Target, a phosphatidylethanolamine-binding protein from an unclassified Streptomyces: MSCDSPHDYSPGLTIANVPAGTAELALSMVDVQDKKIHWLQVGIPAATRELKAHHLTPGARELLNDLGEATYDGPCPPPNSTHQYLLTLYAFHDALPKSLGDNSSPSRTLTGLRSRSDATAVLVAPYTRR

Starting antibody Fv, with heavy (HC) and light (LC) chains each numbered sequentially: VH: EVQLVQSGAEVKKPGSSVKVSCKASGGDFSYYGFSWVRQAPGQGLEWMGGIVPYYGTTNYAQKFQGRVTITADESTSTAYMELSSLRSEDTAVYYCARNRGGTSPVHTGFASWGQGTLVTVSS VL: NFMLTQPHSVSESPGKTVTISCTRSSGSISINAVYWYQQRPGSAPTTVIYRKDKRPSGVPDRFSGSIDSSSNSASLTISGLKTEDEADYYCQSSDYPKKALVFGGGTKLTVL

All structures and binding outcomes described here are computed predictions, not measurements.

## LC Ala33 and Lys54

Would isoleucine in place of LC Ala33, with glutamine in place of LC Lys54, be worth keeping?

Prediction: No, binding declines, and the starting design remains the template, the best design so far. In CDR-L1, Ala33 forms a backbone-to-backbone hydrogen bond with target Gly68 and nestles against Gly68 and Glu69, while LC Lys54 has no steady contact. The mutant cannot be placed reliably on the target. Crowding by isoleucine is plausible, but the two substitutions are not separated.

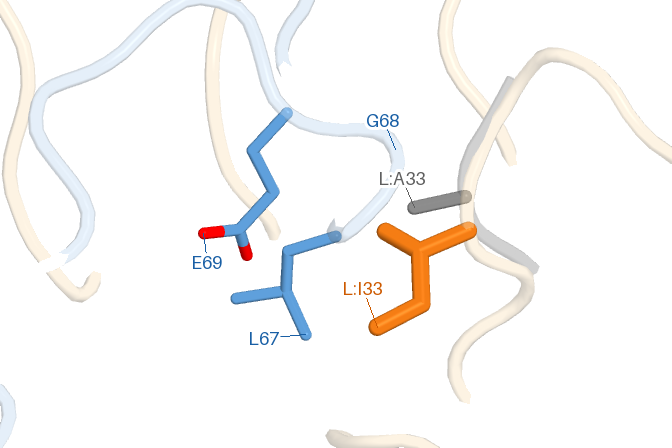
Isoleucine (orange) in place of LC Ala33 (gray), with target Leu67, Gly68 and Glu69 (blue). The close-ups each come from a single predicted structure, whose polar contacts are dashed; the text goes by what most predictions agree on, which may be fewer bonds.

## LC Lys52

Does arginine in place of LC Lys52 undermine what the template does well?

Prediction: No, it builds on it by a large margin. Lysine only grazes target Leu67, whereas arginine hydrogen-bonds from CDR-L2 to the backbones of Asp66 and Leu67. Its broad guanidinium group probably spans neighboring carbonyls better than lysine's single amine. HC Thr108 also gains a hydrogen bond to target Glu69. This mutant becomes the template.

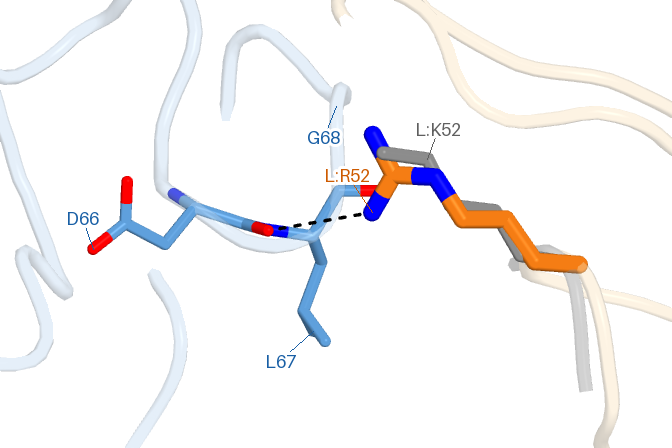
Arginine in place of LC Lys52, with target Asp66, Leu67 and Gly68.

## HC Tyr55

How does lysine in place of HC Tyr55 affect binding strength?

Prediction: It is essentially unaffected, and the template stays. This CDR-H2 tyrosine lies against target Leu56 and hydrogen-bonds to its backbone; lysine hardly reaches it. Neighboring HC Tyr54 picks up a bond to that backbone, which may offset the loss.

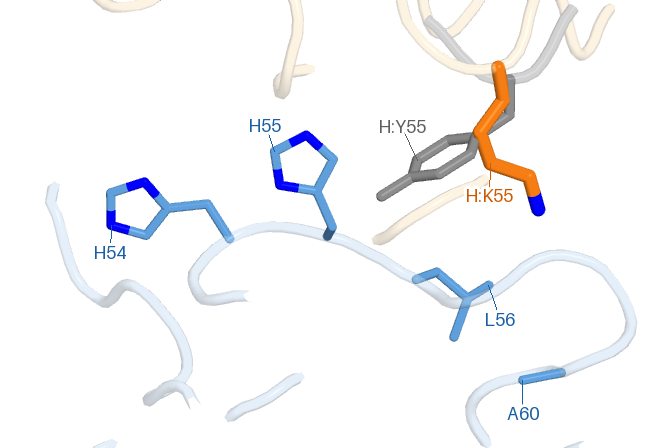
Lysine in place of HC Tyr55, with target His54, His55 and Leu56.

## LC Tyr50

Can histidine in place of LC Tyr50 be regarded as beneficial for engaging the target?

Prediction: No, it is detrimental and is not kept. The framework tyrosine brushes target Asp4, and the smaller histidine makes no lasting contact. So faint a contact hardly explains the decline, though HC Thr108 also loses its hydrogen bond to target Glu69.

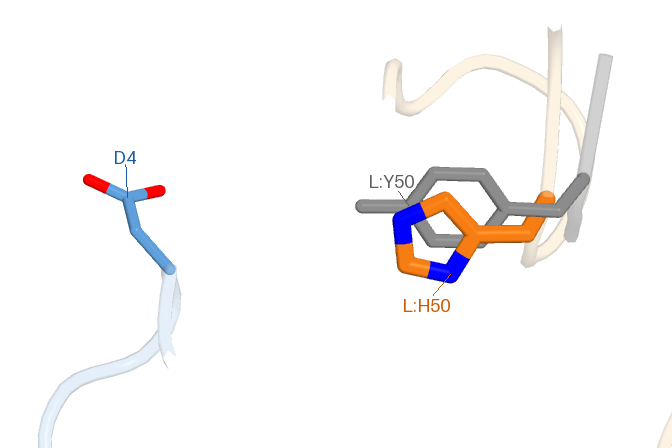
Histidine in place of LC Tyr50, with target Asp4.

## HC Tyr32 and Tyr55

Do phenylalanine in place of HC Tyr32 and asparagine in place of HC Tyr55 make the binder less effective?

Prediction: No, it is about equally effective, and the template stays. Lacking a hydroxyl, phenylalanine trades a hydrogen bond to target His7 for packing against His7 and Tyr9. Asparagine gives up the contacts with target Leu56, whose backbone again bonds to HC Tyr54. Gains and losses may cancel.

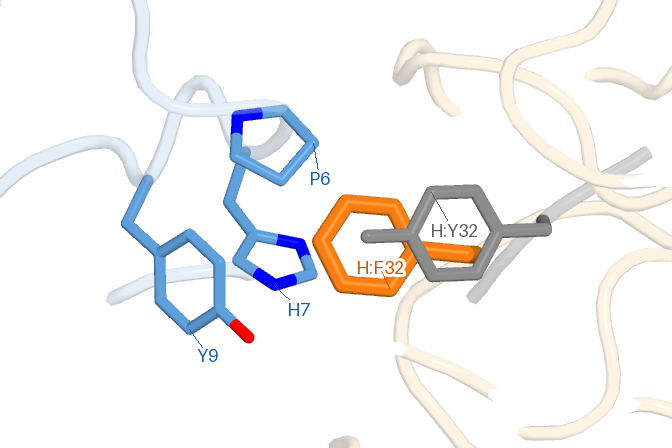
Phenylalanine in place of HC Tyr32, with target Pro6, His7 and Tyr9.

## HC Thr103

If phenylalanine were adopted in place of HC Thr103, would it be worth keeping?

Prediction: Not especially; binding barely changes, so threonine stays. In CDR-H3, threonine touches target Leu56 and hydrogen-bonds to Glu62. Phenylalanine rests against both, apparently an even exchange of a polar bond for more packing.

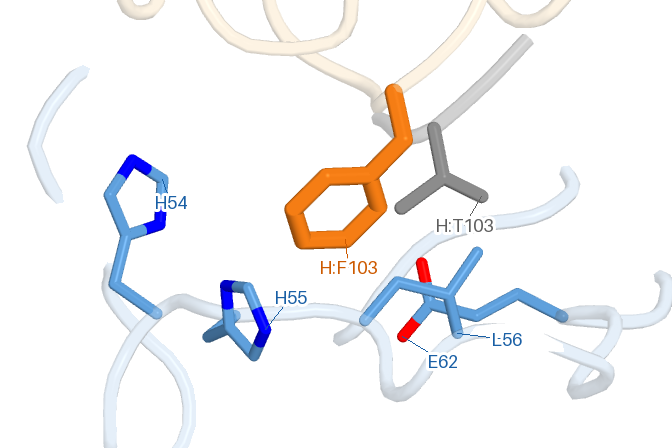
Phenylalanine in place of HC Thr103, with target Leu56 and Glu62.

## LC Ala33

Does valine in place of LC Ala33 undermine the template's hold on the target?

Prediction: Yes, severely, and alanine is retained. No dependable bound arrangement emerges, so valine's contacts are unknown. Alanine's backbone bond to target Gly68 requires a close approach, which a branched side chain probably obstructs. The earlier isoleucine mutant fits this reading.

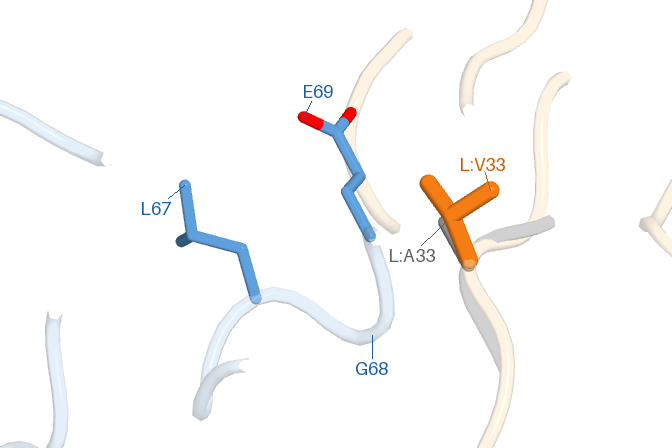
Valine in place of LC Ala33, with target Leu67, Gly68 and Glu69.

## HC Tyr31 and LC Arg52

What do lysine in place of HC Tyr31 and tyrosine in place of LC Arg52 do to binding strength?

Prediction: It falls sharply, and neither is kept. In the template, Tyr31 leans on target His54 and Arg52 bonds to the backbones of target Asp66 and Leu67. The mutant's position on the target is uncertain. Tyrosine is unlikely to reproduce arginine's bonds, but either substitution could be responsible.

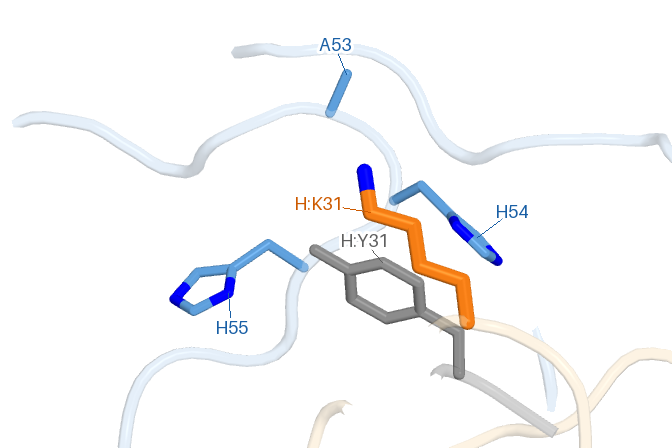
Lysine in place of HC Tyr31, with target Ala53, His54 and His55.

## HC Tyr31 and Thr108

Is glutamine in place of HC Tyr31, together with arginine in place of HC Thr108, beneficial?

Prediction: No, the pair is detrimental, and the template stands. Glutamine keeps the contact with target His54 and adds a hydrogen bond to Tyr9. Arginine replaces threonine's hydrogen bond to target Glu69 with a salt bridge and also reaches Thr71. These apparently favorable contacts do not explain the decline.

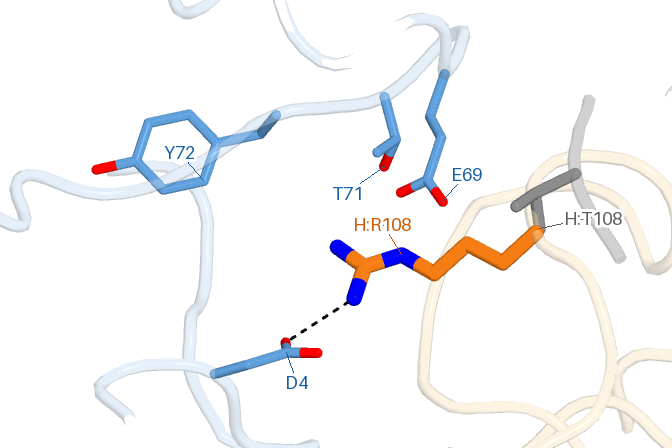
Arginine in place of HC Thr108, with target Glu69 and Thr71.

## LC Arg51 and Pro97

Do histidine in place of LC Arg51 and arginine in place of LC Pro97 render the binder less effective?

Prediction: Yes, and both are dropped. Histidine still touches target Leu67 and Glu69, but the salt bridge to Glu69 becomes a hydrogen bond, as suits a mostly uncharged side chain. In CDR-L3, arginine loses proline's contact with target Asp102. Either loss could matter.

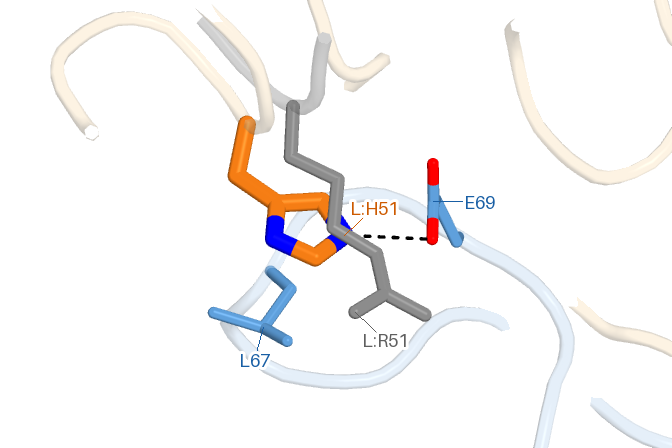
Histidine in place of LC Arg51, with target Leu67 and Glu69.

## LC Arg52

Would phenylalanine in place of LC Arg52 be worth adopting?

Prediction: No, binding declines, so arginine stays. The ring only skims target Leu67 and Gly68 and cannot donate hydrogen bonds to the Asp66 and Leu67 backbones. Taken with the lysine comparison, this suggests that the position rewards well-placed donors more than bulk or charge alone.

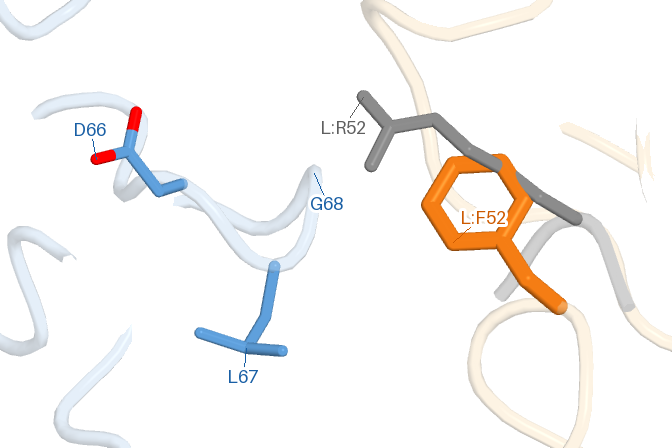
Phenylalanine in place of LC Arg52, with target Asp66, Leu67 and Gly68.

## HC Thr103 and LC Ile31

Do serine in place of HC Thr103 and leucine in place of LC Ile31 undermine the template's strengths?

Prediction: No, they build on them, and this mutant becomes the template. Serine loses threonine's hydrogen bond to target Glu62 and only grazes Leu56 and Glu62. Leucine settles against target Leu64 and Asn103, whereas isoleucine met Ser104. Target Asp4 also gains a hydrogen bond from LC Tyr50 and a salt bridge with LC Arg51. Leucine's shape may suit nonpolar Leu64, but neither substitution can be credited alone.

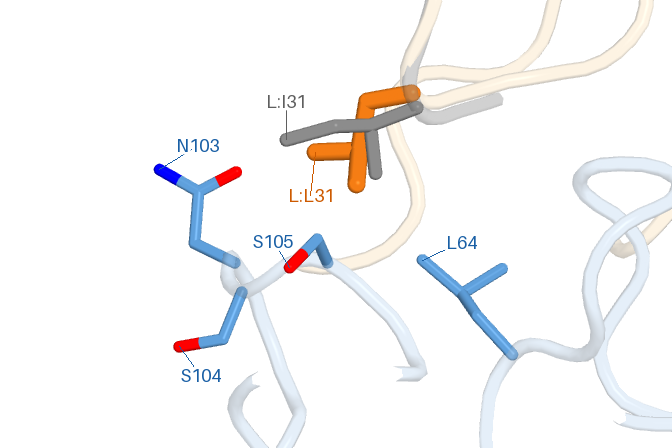
Leucine in place of LC Ile31, with target Leu64, Asn103 and Ser104.

## HC His107

What is the impact of lysine in place of HC His107 on binding strength?

Prediction: It decreases, and histidine is retained. Lysine preserves the packing against target Ala70 and adds a hydrogen bond to its backbone, so local contacts do not account for the result. The cost may lie elsewhere, as LC Tyr50 and Arg51 let go of target Asp4.

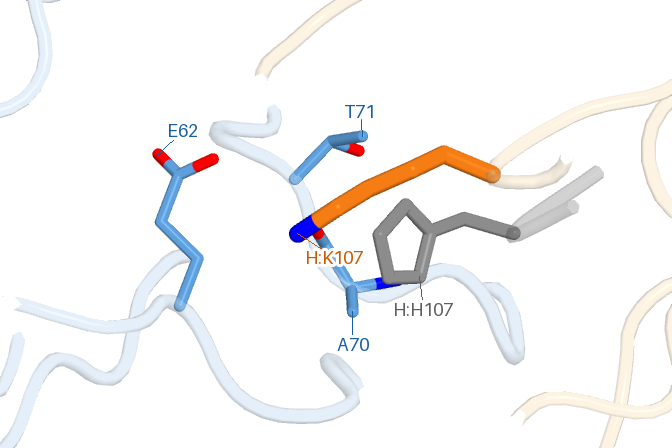
Lysine in place of HC His107, with target Glu62, Ala70 and Thr71.

## HC Arg100

Can tyrosine in place of HC Arg100 be considered beneficial for engaging the target?

Prediction: Yes, and it is carried into the template. Arginine's hydrogen bonds to the backbones of target Ser5 and Tyr72 give way to packing against Pro6. Aromatic rings pair well with proline, which may explain the gain. HC Tyr32 also adds packing with target His7, and LC Tyr96 engages target Leu64 and the Ala70 backbone, although the LC contacts with target Asp4 disappear.

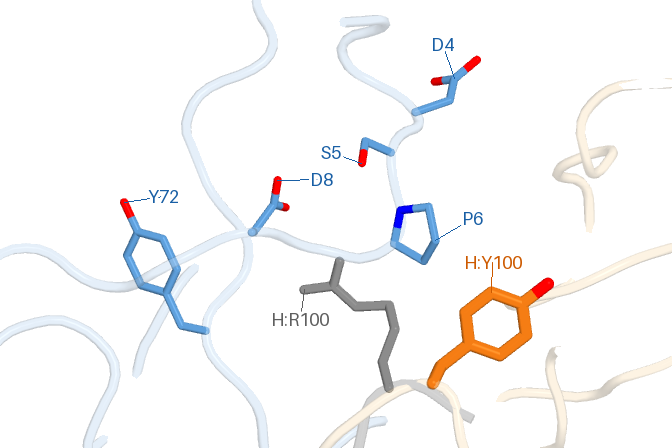
Tyrosine in place of HC Arg100, with target Ser5, Pro6 and Tyr72.

## HC His107 again

Does leucine in place of HC His107 make the binder less effective?

Prediction: No, it is about as effective, and the template is unchanged. Leucine loses histidine's contact with target Ala70, while LC Arg51 gains one with target Leu67. Histidine's contact therefore seems dispensable, and lysine's earlier penalty may reflect its charge.

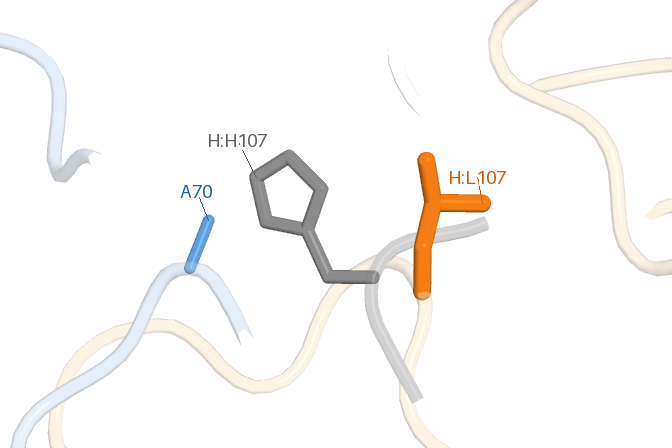
Leucine in place of HC His107, with target Ala70.

## HC Tyr32 and LC Tyr35

Would phenylalanine in place of HC Tyr32, with valine in place of LC Tyr35, be worth keeping?

Prediction: No, binding declines, and both tyrosines stay. Phenylalanine remains against target His7 without the hydrogen bond. Valine loses both the hydrogen bond and the packing with target Glu69, and LC Ala33 slips off Glu69 too. Since Phe32 appeared in a neutral mutant earlier, valine is the likelier cause, though it is not tested alone.

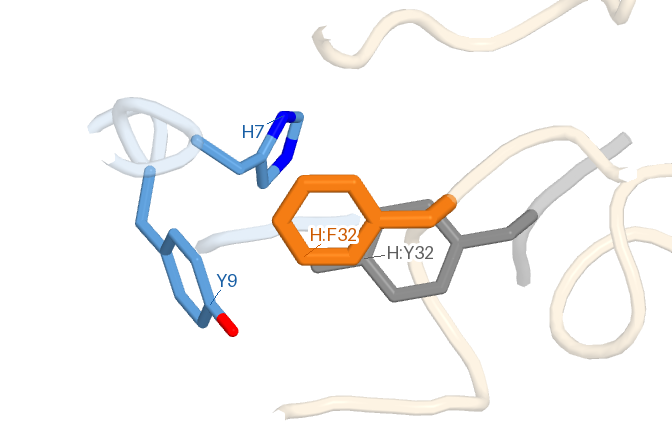
Phenylalanine in place of HC Tyr32, with target His7 and Tyr9.

## HC Tyr55 again

Does histidine in place of HC Tyr55 undermine what the template does well?

Prediction: Yes, binding weakens, and tyrosine is retained. Histidine still lies against target Leu56 but loses the bond to its backbone. Lysine and asparagine also lost that bond, in an earlier template and without evident penalty. There HC Tyr54 supplied a replacement, and its failure to do so here may be the difference.

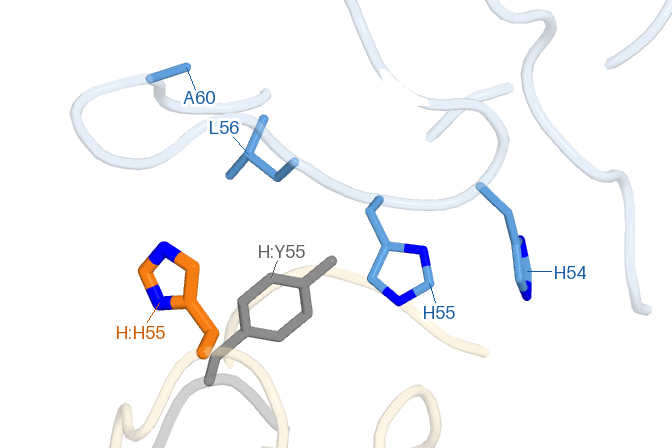
Histidine in place of HC Tyr55, with target His54, His55 and Leu56.

## Overall result

Which design ranks highest?

Prediction: The best carries arginine in place of LC Lys52, leucine in place of LC Ile31, serine in place of HC Thr103 and tyrosine in place of HC Arg100. It ranks far above the start, with a confidently modelled interface.

Its sequence: VH: EVQLVQSGAEVKKPGSSVKVSCKASGGDFSYYGFSWVRQAPGQGLEWMGGIVPYYGTTNYAQKFQGRVTITADESTSTAYMELSSLRSEDTAVYYCARNYGGSSPVHTGFASWGQGTLVTVSS VL: NFMLTQPHSVSESPGKTVTISCTRSSGSISLNAVYWYQQRPGSAPTTVIYRRDKRPSGVPDRFSGSIDSSSNSASLTISGLKTEDEADYYCQSSDYPKKALVFGGGTKLTVL

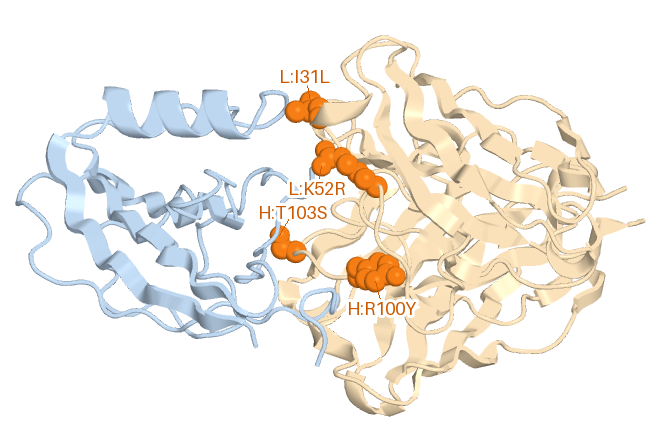
The final complex, with the target pale blue, the binder pale orange and side chains that differ from the start as orange spheres.

## What does this target want from a binder?

The predictions favor a close LC fit to the target loop from Asp66 to Ala70. That means arginine at LC 52 to bond with the backbone, a small alanine at LC 33 beside target Gly68, and probably LC Tyr35 and Arg51 to hold target Glu69 by a hydrogen bond and a salt bridge. LC Tyr96 and Leu31 cover target Leu64, although leucine's benefit is seen only alongside HC Ser103.

On the HC side, the predictions favor aromatic residues: Tyr100 against target Pro6, Tyr32 against target His7, and Tyr31, Tyr54 and Tyr55 along the target stretch from His54 to Leu56. HC 103 appears tolerant of size, while HC 55 and 107 accept only some replacements.

The predictions argue against branched side chains at LC 33, aromatics at LC 52, histidine at LC 50 or HC 55, and lysine at HC 107. An added hydrogen bond or salt bridge does not by itself ensure better predicted binding.